The starting design is a nanobody (VHH) of 124 residues, modelled against a cytotoxin from an unclassified Chloroflexota bacterium, or possibly one domain of that protein.

Target sequence: MKTVRVLVQPREAEVVRRLAPDPKKRVRAVLNALQDDPRLGEPLIGDLLGLWKVPVGQYRVVYRSRRRLVEIVSVGPRETIYIDLIRERRARGKG

Starting nanobody: QVQLQESGGGLVQAGGSLRLSCAASGRTSSKLAMGWFRQAPGKEREFVATVSSSGGSTVYADFVKGRFTLSRDNAKNMVYLQMNSLKPEDTAVYYCGASVLSPSYISPDDFQYWGQGTQVTVSS

Computed backbone of the complex, before any changes:
């Protein structure tokens, strides 16, 4: 069976690269697991409808799944990632 | 994709025993570390025990103190928690969880799959 492709844009790749060694290892393991199971996380609702989340310790990986492609939308601390994404989504929708 | 189903909960007197089972199904379930957490009313979900995908590495919470034994049968995709010498303090909903990470990661936030839970009630 062919693996689902996981796309990490340069901004998010840099976020992962700058993590401390242990969180980085865990995030990378989850990104690799998404190739085998795009439904690893849980769907988001409300303002973030259409996105998925998966926990990795104190971090969250937020992604979109389309056909055979998983797009990483954001990687960040659980405390701020959803608020930041909602603000970004609202700023774009007001344009 | 991966689904977890707990069974074996119930009411038991203090000093008694219960055996919890977790059936794992779905593609890639054999690659996952699996374990048990518990949650009493008004408390956070707390770690009980985890076992590696191979069954070769097991981690227990300190409060277990040898009273619980976690085992894994990969041929059946089952994980079992044998709970002995039960105390009223063990009363909780017990959740099966599964993780793509090492069993040394014992936070609920390091587990990606969860069952619906099974109630364990220990009466005095």
């Amino acid at each position: 069976m062919k693996t689902v492709r996981v796309l990490v844009q340069p901004r998010e790749a840099e976020v992962v690269r700058r993590l401390a060694p242990d969180p980085k290892k865990r995030v990378r393991a989850v990104l690799n697991a998404l190739q085998d199971d795009p439904r690893l996380g849980e769907p988001l609702i409300g303002d973030l409808l259409g996105l998925w989340k998966v926990p990795v310790g104190q971090y969250r990986v937020v992604y979109r799944s389309r056909r055979r492609l998983v797009e990483i939308v954001s990687v960040g601390p659980r405390e701020t990632i959803y608020i930041d994404l909602i603000r970004e989504r609202r700023a774009r929708g007001k344009g | 994709q991966v689904q977890l189903q707990e069974s074996g909960g119930g009411l038991v007197q203090a000093g008694g025993s219960l055996r919890l089972s977790c059936a794992a199904s779905g593609r890639t379930s054999s690659k996952l570390a699996m374990g048990w957490f518990r949650q009493a009313p008004g408390k956070e979900r707390e770690f009980v025990a985890t076992v590696s995908s191979s069954g070769g590495s097991t981690v227990y919470a300190d409060f277990v103190k040898g009273r619980f034994t976690l085992s894994r049968d990969n041929a059946k995709n089952m994980v079992y928690l044998q709970m002995n010498s039960l105390k009223p303090e063990d009363t909780a909903v017990y959740y099966c969880g599964a993780s793509v990470l090492s069993p040394s990661y014992i936070s609920p936030d390091d587990f990606q799959y969860w069952g619906q839970g099974t109630q364990v009630t220990v009466s005095s």

Residues are numbered sequentially along each chain, not by an antibody scheme. All structures and binding outcomes here are computed predictions, not measurements.

The nanobody sits on the target mainly through CDR3. Its Val100 rests against the target's helical Val30 and Ala33, and Leu101 against Arg26. Tyr105 lies along target Asp22 and Arg26, hydrogen bonding to the former. Binder Asp109 forms salt bridges with Arg60 and Arg78 and a backbone hydrogen bond with Gly57, while Asp110 pairs with Arg26 and also bonds to the Gly57 backbone.

Further along CDR3, Gln112 contacts the target's Leu40 and Val54 and hydrogen bonds to the Pro55 backbone. Tyr113 touches Leu40 and bonds to Asp37. Outside CDR3, the binder's Gln1 meets Asp37 and its Thr28 meets Asp36.

Each variant is made from, and compared with, the best design so far, called the baseline.

## Variant 1: serine at 109

The substitution p.Asp109Ser brings a predicted loss. Aspartate at this CDR3 position pairs with the target's Arg60 and Arg78, which a neutral serine cannot do. The variant has no reliable pose, so the missing charge is only a plausible explanation.

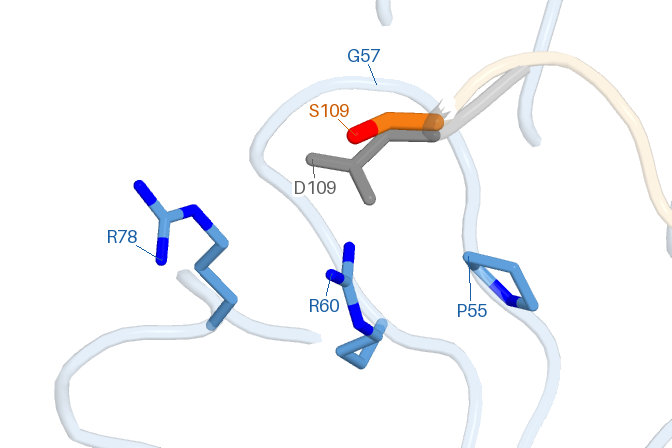
Close-up of p.Asp109Ser near target Gly57, Arg60 and Arg78, with the old side chain gray, the new one orange and target residues blue. Here and below, any dashes link polar atoms that lie close in one sampled model; a bond that most other predictions lack is treated as absent in the text.

## Variant 2: leucine at 100

With p.Val100Leu, the modelled interface deteriorates sharply. Valine fits against the target helix at Val30 and Ala33, whereas the leucine variant cannot be placed with confidence. Both residues are hydrophobic, so leucine's extra length or different branching may be the difficulty.

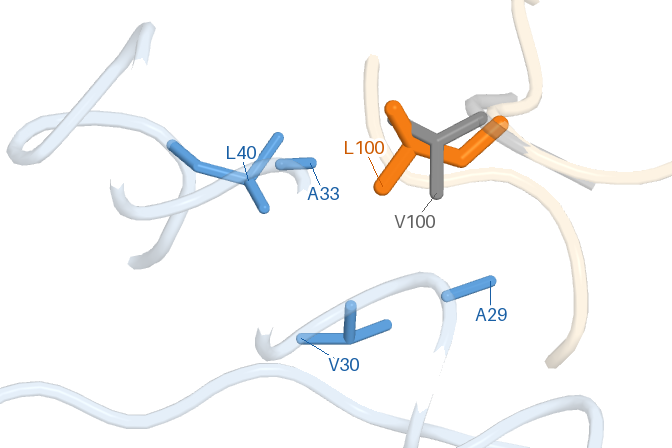
The p.Val100Leu site with target Ala29, Val30, Ala33 and Leu40.

## Variant 3: leucine at 110

The calculation disfavors p.Asp110Leu. Leucine's side chain can supply neither the salt bridge to target Arg26 nor a hydrogen bond to the Gly57 backbone. No dependable pose emerges, but the result suggests that this site needs a polar group.

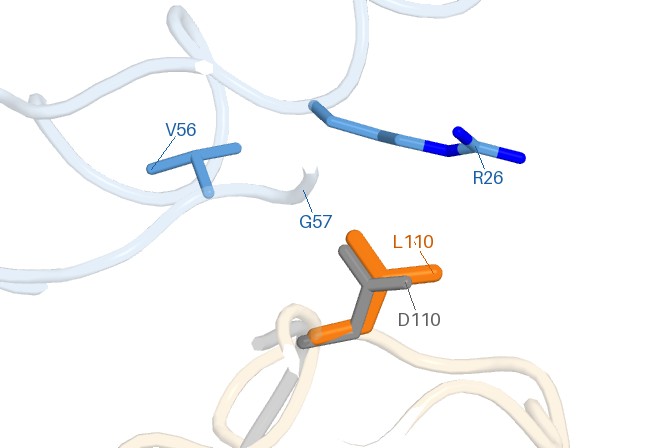
The p.Asp110Leu site with target Arg26, Val56 and Gly57.

## Variant 4: arginine at 113

The variant p.Tyr113Arg ranks higher. Arginine gives up tyrosine's hydrogen bond to target Asp37, keeps the contact with Leu40 and bonds to the backbone of Arg39 and Gly41. Its long, flexible chain ends in hydrogen bond donors, which probably suit the carbonyls of this loop.

Elsewhere, binder Lys31 gains a salt bridge with Asp36 and Val100 reaches Leu40, so the benefit may be partly indirect. Arg113 enters the baseline.

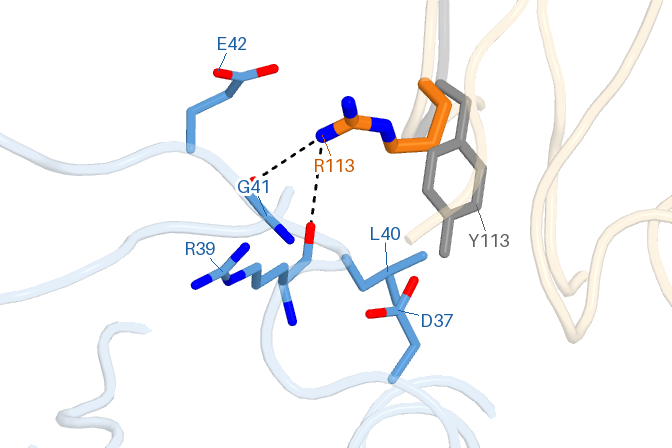
The p.Tyr113Arg site with target Asp37, Arg39, Leu40 and Gly41.

## Variant 5: serine at 109 again

On the Arg113 baseline, p.Asp109Ser ranks lower. This time the pose can be read: serine still lies against target Gly57 and keeps the backbone hydrogen bond, but the salt bridges to Arg60 and Arg78 are gone. Binder Arg27 also loses a bond to the Asp36 backbone. The backbone contact alone appears insufficient without the acidic side chain.

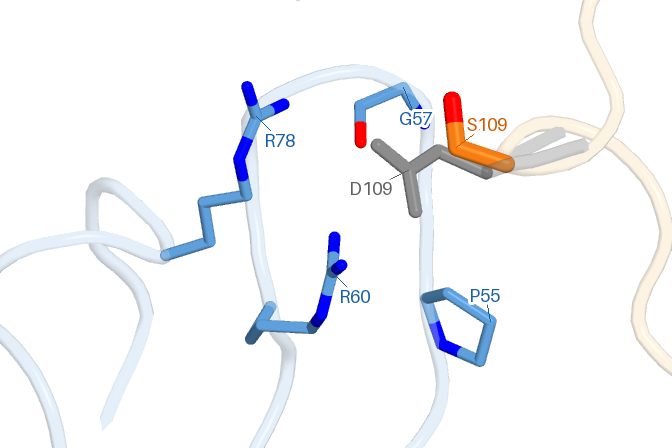
The p.Asp109Ser site on the Arg113 baseline, with target Gly57, Arg60 and Arg78.

## Variant 6: tryptophan at 101

A large predicted loss follows p.Leu101Trp. Leucine leans on target Arg26, but with tryptophan the model finds no trustworthy arrangement. The fused rings may be too bulky for the space beside the helix.

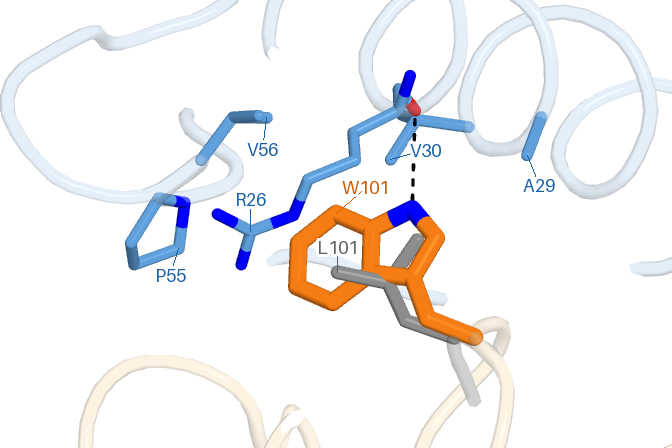
The p.Leu101Trp site with target Arg26, Ala29, Val30 and Val56.

## Variant 7: asparagine at 110

The modelled interaction gets stronger with p.Asp110Asn. The salt bridge to target Arg26 becomes a hydrogen bond, and the bond to the Gly57 backbone remains. A negative charge is evidently dispensable here. Asparagine has nearly the same shape as aspartate, can both donate and accept hydrogen bonds, and may cost less to remove from water. Asn110 joins Arg113 in the baseline.

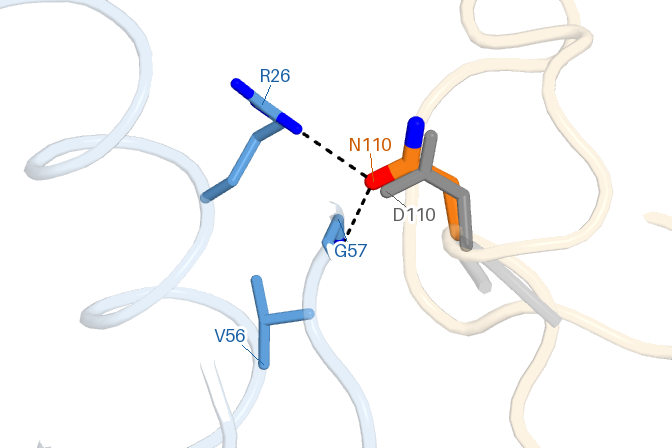
The p.Asp110Asn site with target Arg26, Val56 and Gly57.

## Variant 8: serine at 113

The substitution p.Arg113Ser is disfavored by the calculation. In the current baseline, arginine lies on target Leu40 and bonds to the backbone of Leu40 and Gly41. Serine makes no lasting contact, probably because its hydroxyl cannot reach the loop.

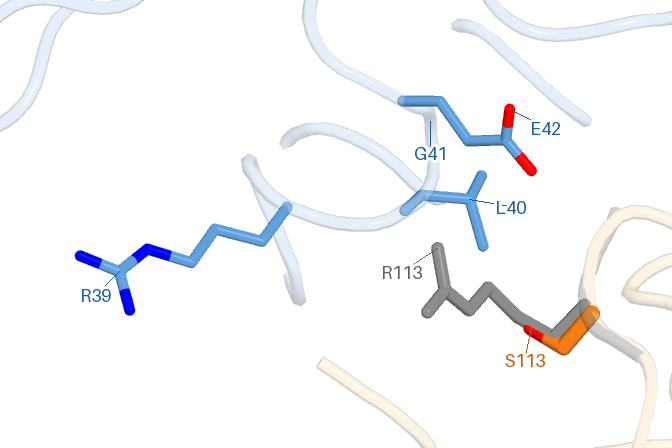
The p.Arg113Ser site with target Arg39, Leu40 and Gly41.

## Variant 9: phenylalanine at 112

The variant p.Gln112Phe ranks far lower. The ring still touches target Leu40 and Pro55, but glutamine's contact with Val54 and its hydrogen bond to the Pro55 backbone disappear. Binder Arg113 leaves Leu40 and forms a salt bridge with Glu42.

New contacts from binder Gln1 to Gly41 and from Val100 to Ala29 do not compensate. Despite its hydrophobic surroundings, this position seems to need a slim side chain with a polar tip.

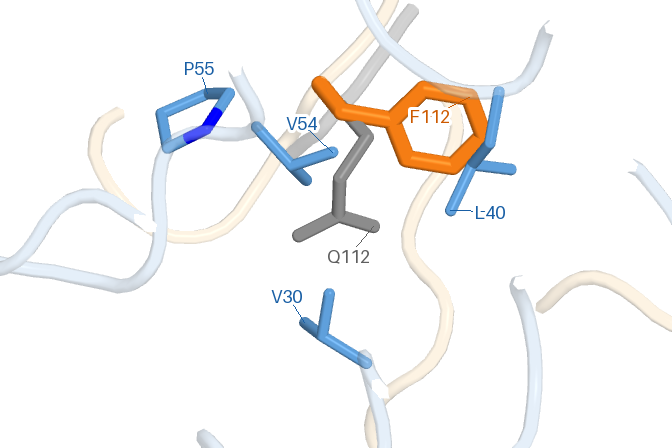
The p.Gln112Phe site with target Leu40, Val54 and Pro55.

## Variant 10: tyrosine at 101

The modelled interaction becomes much weaker with p.Leu101Tyr. Yet tyrosine keeps leucine's contact with target Arg26, adds Ala29 and Val30, and hydrogen bonds to the Arg26 backbone. These contacts do not explain the result. One possibility is that the hydroxyl is costly to fit into a largely nonpolar spot.

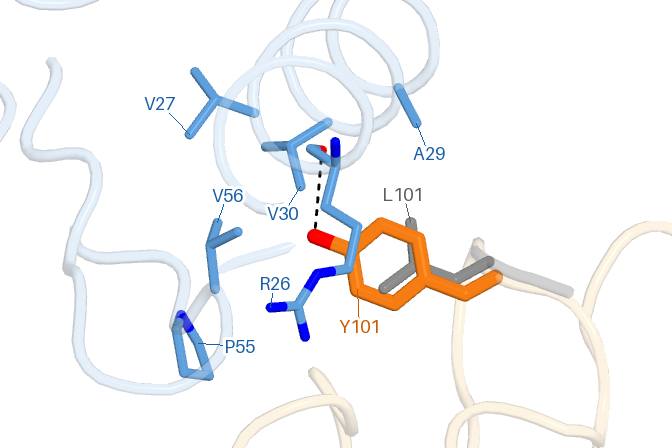
The p.Leu101Tyr site with target Arg26, Ala29, Val30 and Val56.

## Variant 11: glycine at 113

For p.Arg113Gly, the outcome is a predicted loss. With no side chain, the position loses its steady hold on target Leu40 and Gly41. Binder Gln1 trades its packing against Arg39 for a backbone hydrogen bond to it, without making up the difference. As with serine, reach appears to matter.

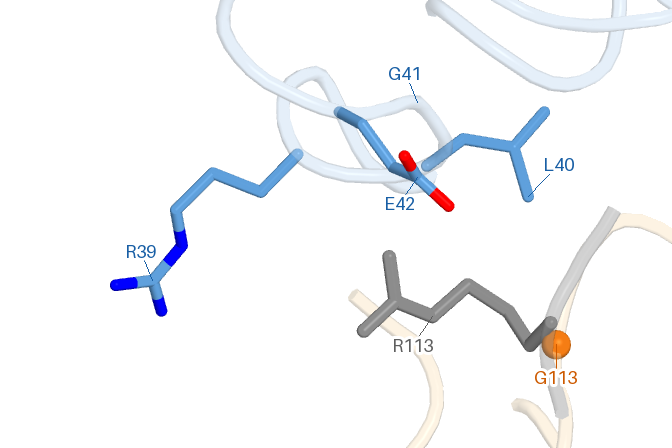
The p.Arg113Gly site with target Arg39, Leu40 and Gly41.

## Variant 12: threonine at 101

The calculation strongly disfavors p.Leu101Thr. Threonine touches target Arg26 just as leucine does, so the contacts alone do not account for the drop. A smaller, more polar side chain presumably buries less hydrophobic surface.

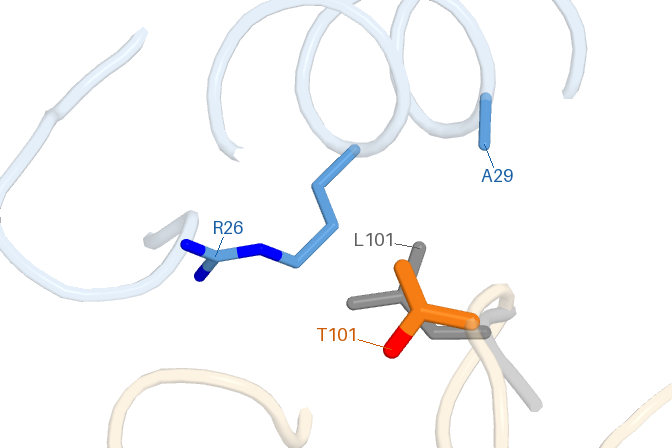
The p.Leu101Thr site with target Arg26 and Ala29.

## Variant 13: tyrosine at 110

With p.Asn110Tyr comes a large predicted loss. The ring lies against target Arg26, Val56 and Gly57, but asparagine's hydrogen bonds to Arg26 and Gly57 vanish. Binder Tyr105 also lets go of Asp22. Together with the leucine variant, this suggests that packing cannot replace a compact polar group here.

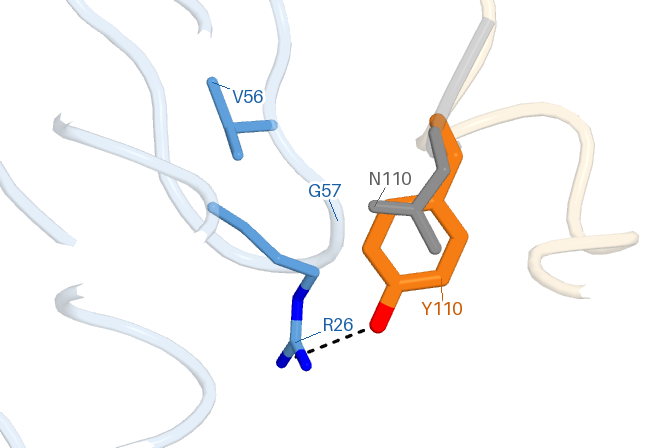
The p.Asn110Tyr site with target Arg26, Val56 and Gly57.

## Variant 14: methionine at 100

The modelled interface deteriorates markedly with p.Val100Met. Baseline valine nestles among target Val30, Ala33 and Leu40, while the methionine variant's placement is uncertain. Both longer replacements, branched leucine and flexible methionine, fare badly, which points to a shallow site sized for valine.

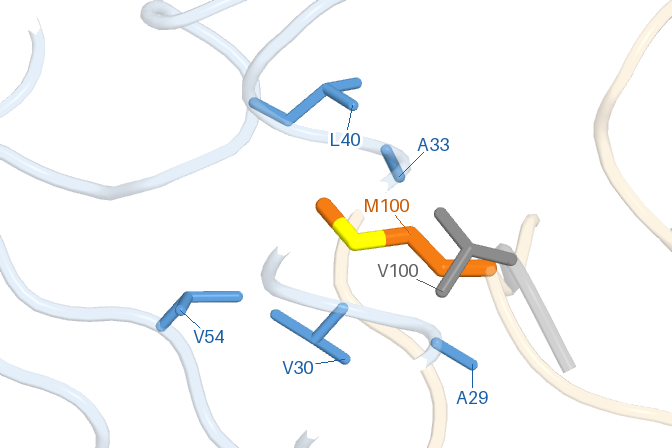
The p.Val100Met site with target Val30, Ala33, Leu40 and Val54.

## Variant 15: proline at 101

The variant p.Leu101Pro ranks much lower. Leucine's contact with target Arg26 is lost, proline finds no stable partner, and the nanobody adopts a different pose. Proline restricts the backbone and lacks an amide hydrogen, so it may reshape CDR3.

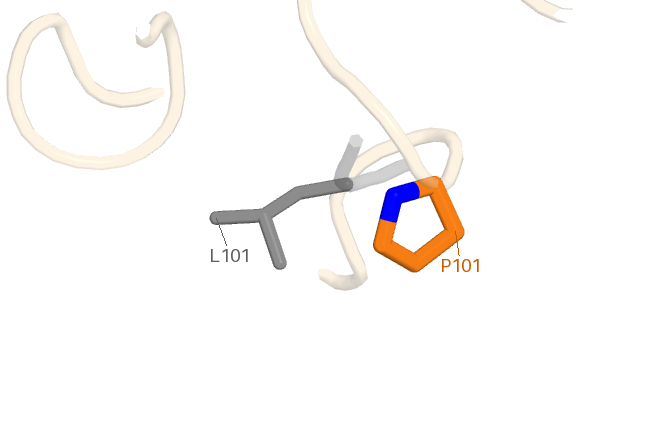
The p.Leu101Pro site with the old binder laid onto the new pose and no target residue near enough to draw.

## Variant 16: histidine at 113

The substitution p.Arg113His weakens the modelled interaction. Histidine preserves the contact with target Leu40 but not the hydrogen bonds to the Leu40 and Gly41 backbone. Covering Leu40 thus seems to be only part of arginine's contribution.

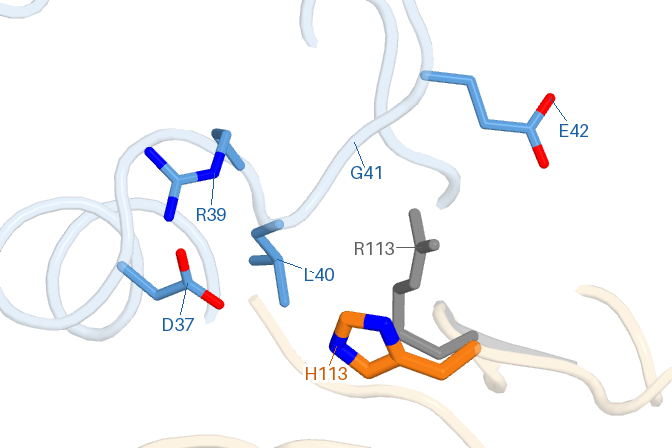
The p.Arg113His site with target Arg39, Leu40 and Gly41.

## Variant 17: phenylalanine at 101

The substitution p.Leu101Phe brings a predicted gain. Where leucine touches only target Arg26, phenylalanine also covers Ala29, Val30 and Val56, spanning helix and strand.

The ring appears to fill a hydrophobic patch with little tolerance for anything else. Tyrosine differs only by a hydroxyl, yet it misses Val56 and ranks far below leucine, as does the larger tryptophan. Phe101 is carried forward with Asn110 and Arg113.

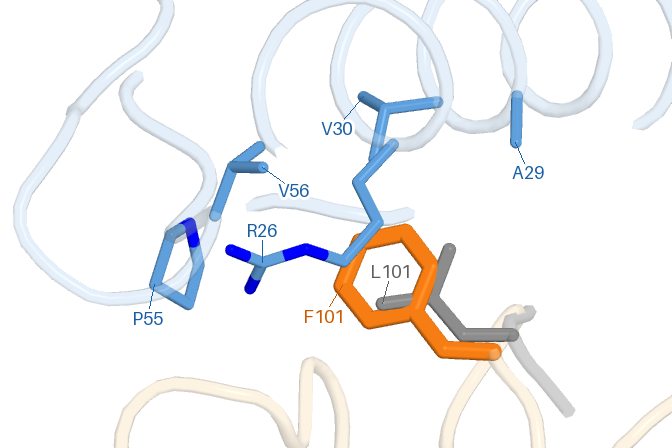
The p.Leu101Phe site with target Arg26, Ala29, Val30 and Val56.

## Variant 18: tryptophan at 113

The variant p.Arg113Trp is strongly disfavored by the calculation. Tryptophan stays on target Leu40 but lacks arginine's bond to the Gly41 backbone. Other contacts go too: binder Thr28 and Lys31 release Asp36, and Val100 leaves Ala33. The bulky ring may shift the nanobody away from the helix.

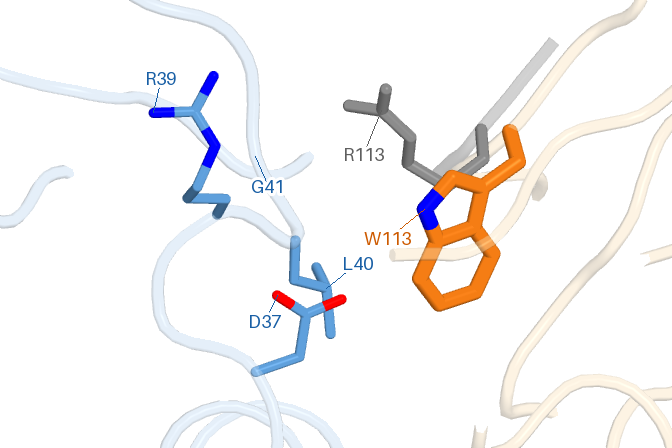
The p.Arg113Trp site with target Asp37, Arg39, Leu40 and Gly41.

## Variant 19: proline at 109

With p.Asp109Pro, the modelled interaction gets far weaker. Proline keeps none of aspartate's contacts with target Gly57, Arg60 and Arg78. Nearby, binder Asn110 loses its bond to Gly57, and Gln112 loses both Val54 and its bond to Pro55. A new salt bridge from Arg113 to Asp37 does not offset this. Serine removes only the side chain's interactions, whereas proline also disrupts backbone pairing, which may explain the larger loss.

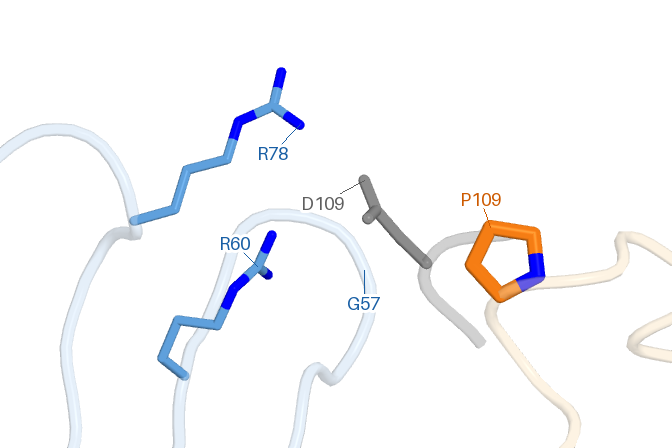
The p.Asp109Pro site with target Gly57, Arg60 and Arg78.

## The resulting design

The best design overall is p.Leu101Phe/p.Asp110Asn/p.Tyr113Arg. It ranks far higher than the start and its predicted interface is confident, though whether it really binds is unknown.

Final nanobody: QVQLQESGGGLVQAGGSLRLSCAASGRTSSKLAMGWFRQAPGKEREFVATVSSSGGSTVYADFVKGRFTLSRDNAKNMVYLQMNSLKPEDTAVYYCGASVFSPSYISPDNFQRWGQGTQVTVSS

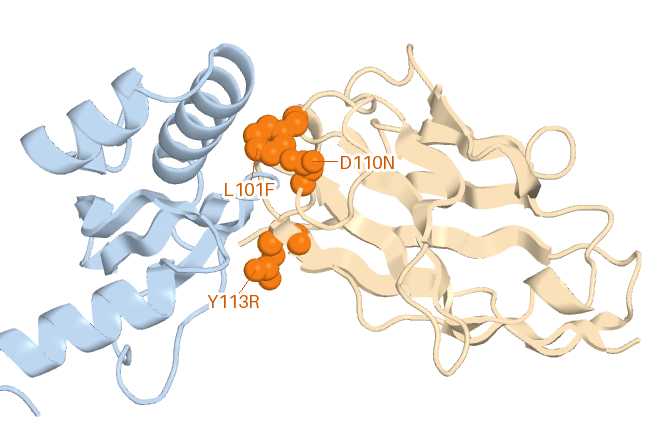
The whole final complex, with the target pale blue, the binder pale orange and side chains that differ from the start as orange spheres.

## What this target wants from a binder

The predictions favor a closely fitted hydrophobic center in CDR3. Binder position 100 suits a compact valine against the target's Val30, Ala33 and Leu40. Position 101 suits phenylalanine across Arg26, Ala29, Val30 and Val56.

Around that center, they favor specific polar partners. Aspartate at 109 meets target Arg60 and Arg78 while its backbone pairs with Gly57, and neutral asparagine at 110 links Arg26 to Gly57. Glutamine at 112 bonds to the Pro55 backbone, and arginine at 113 lies over Leu40 to reach the Gly41 backbone. Binder Tyr105 holds Asp22 and Arg26, and CDR1 engages Asp36, although neither is probed by substitution.

The calculations argue against longer side chains at 100, hydroxyl groups or tryptophan at 101, losing the charge at 109, and proline at 101 or 109. They also disfavor hydrophobic or aromatic replacements at 110 and 112, and short or ring-bearing residues at 113. Extra contacts appear to help only when the side chain fits and the surrounding hydrogen bonds survive.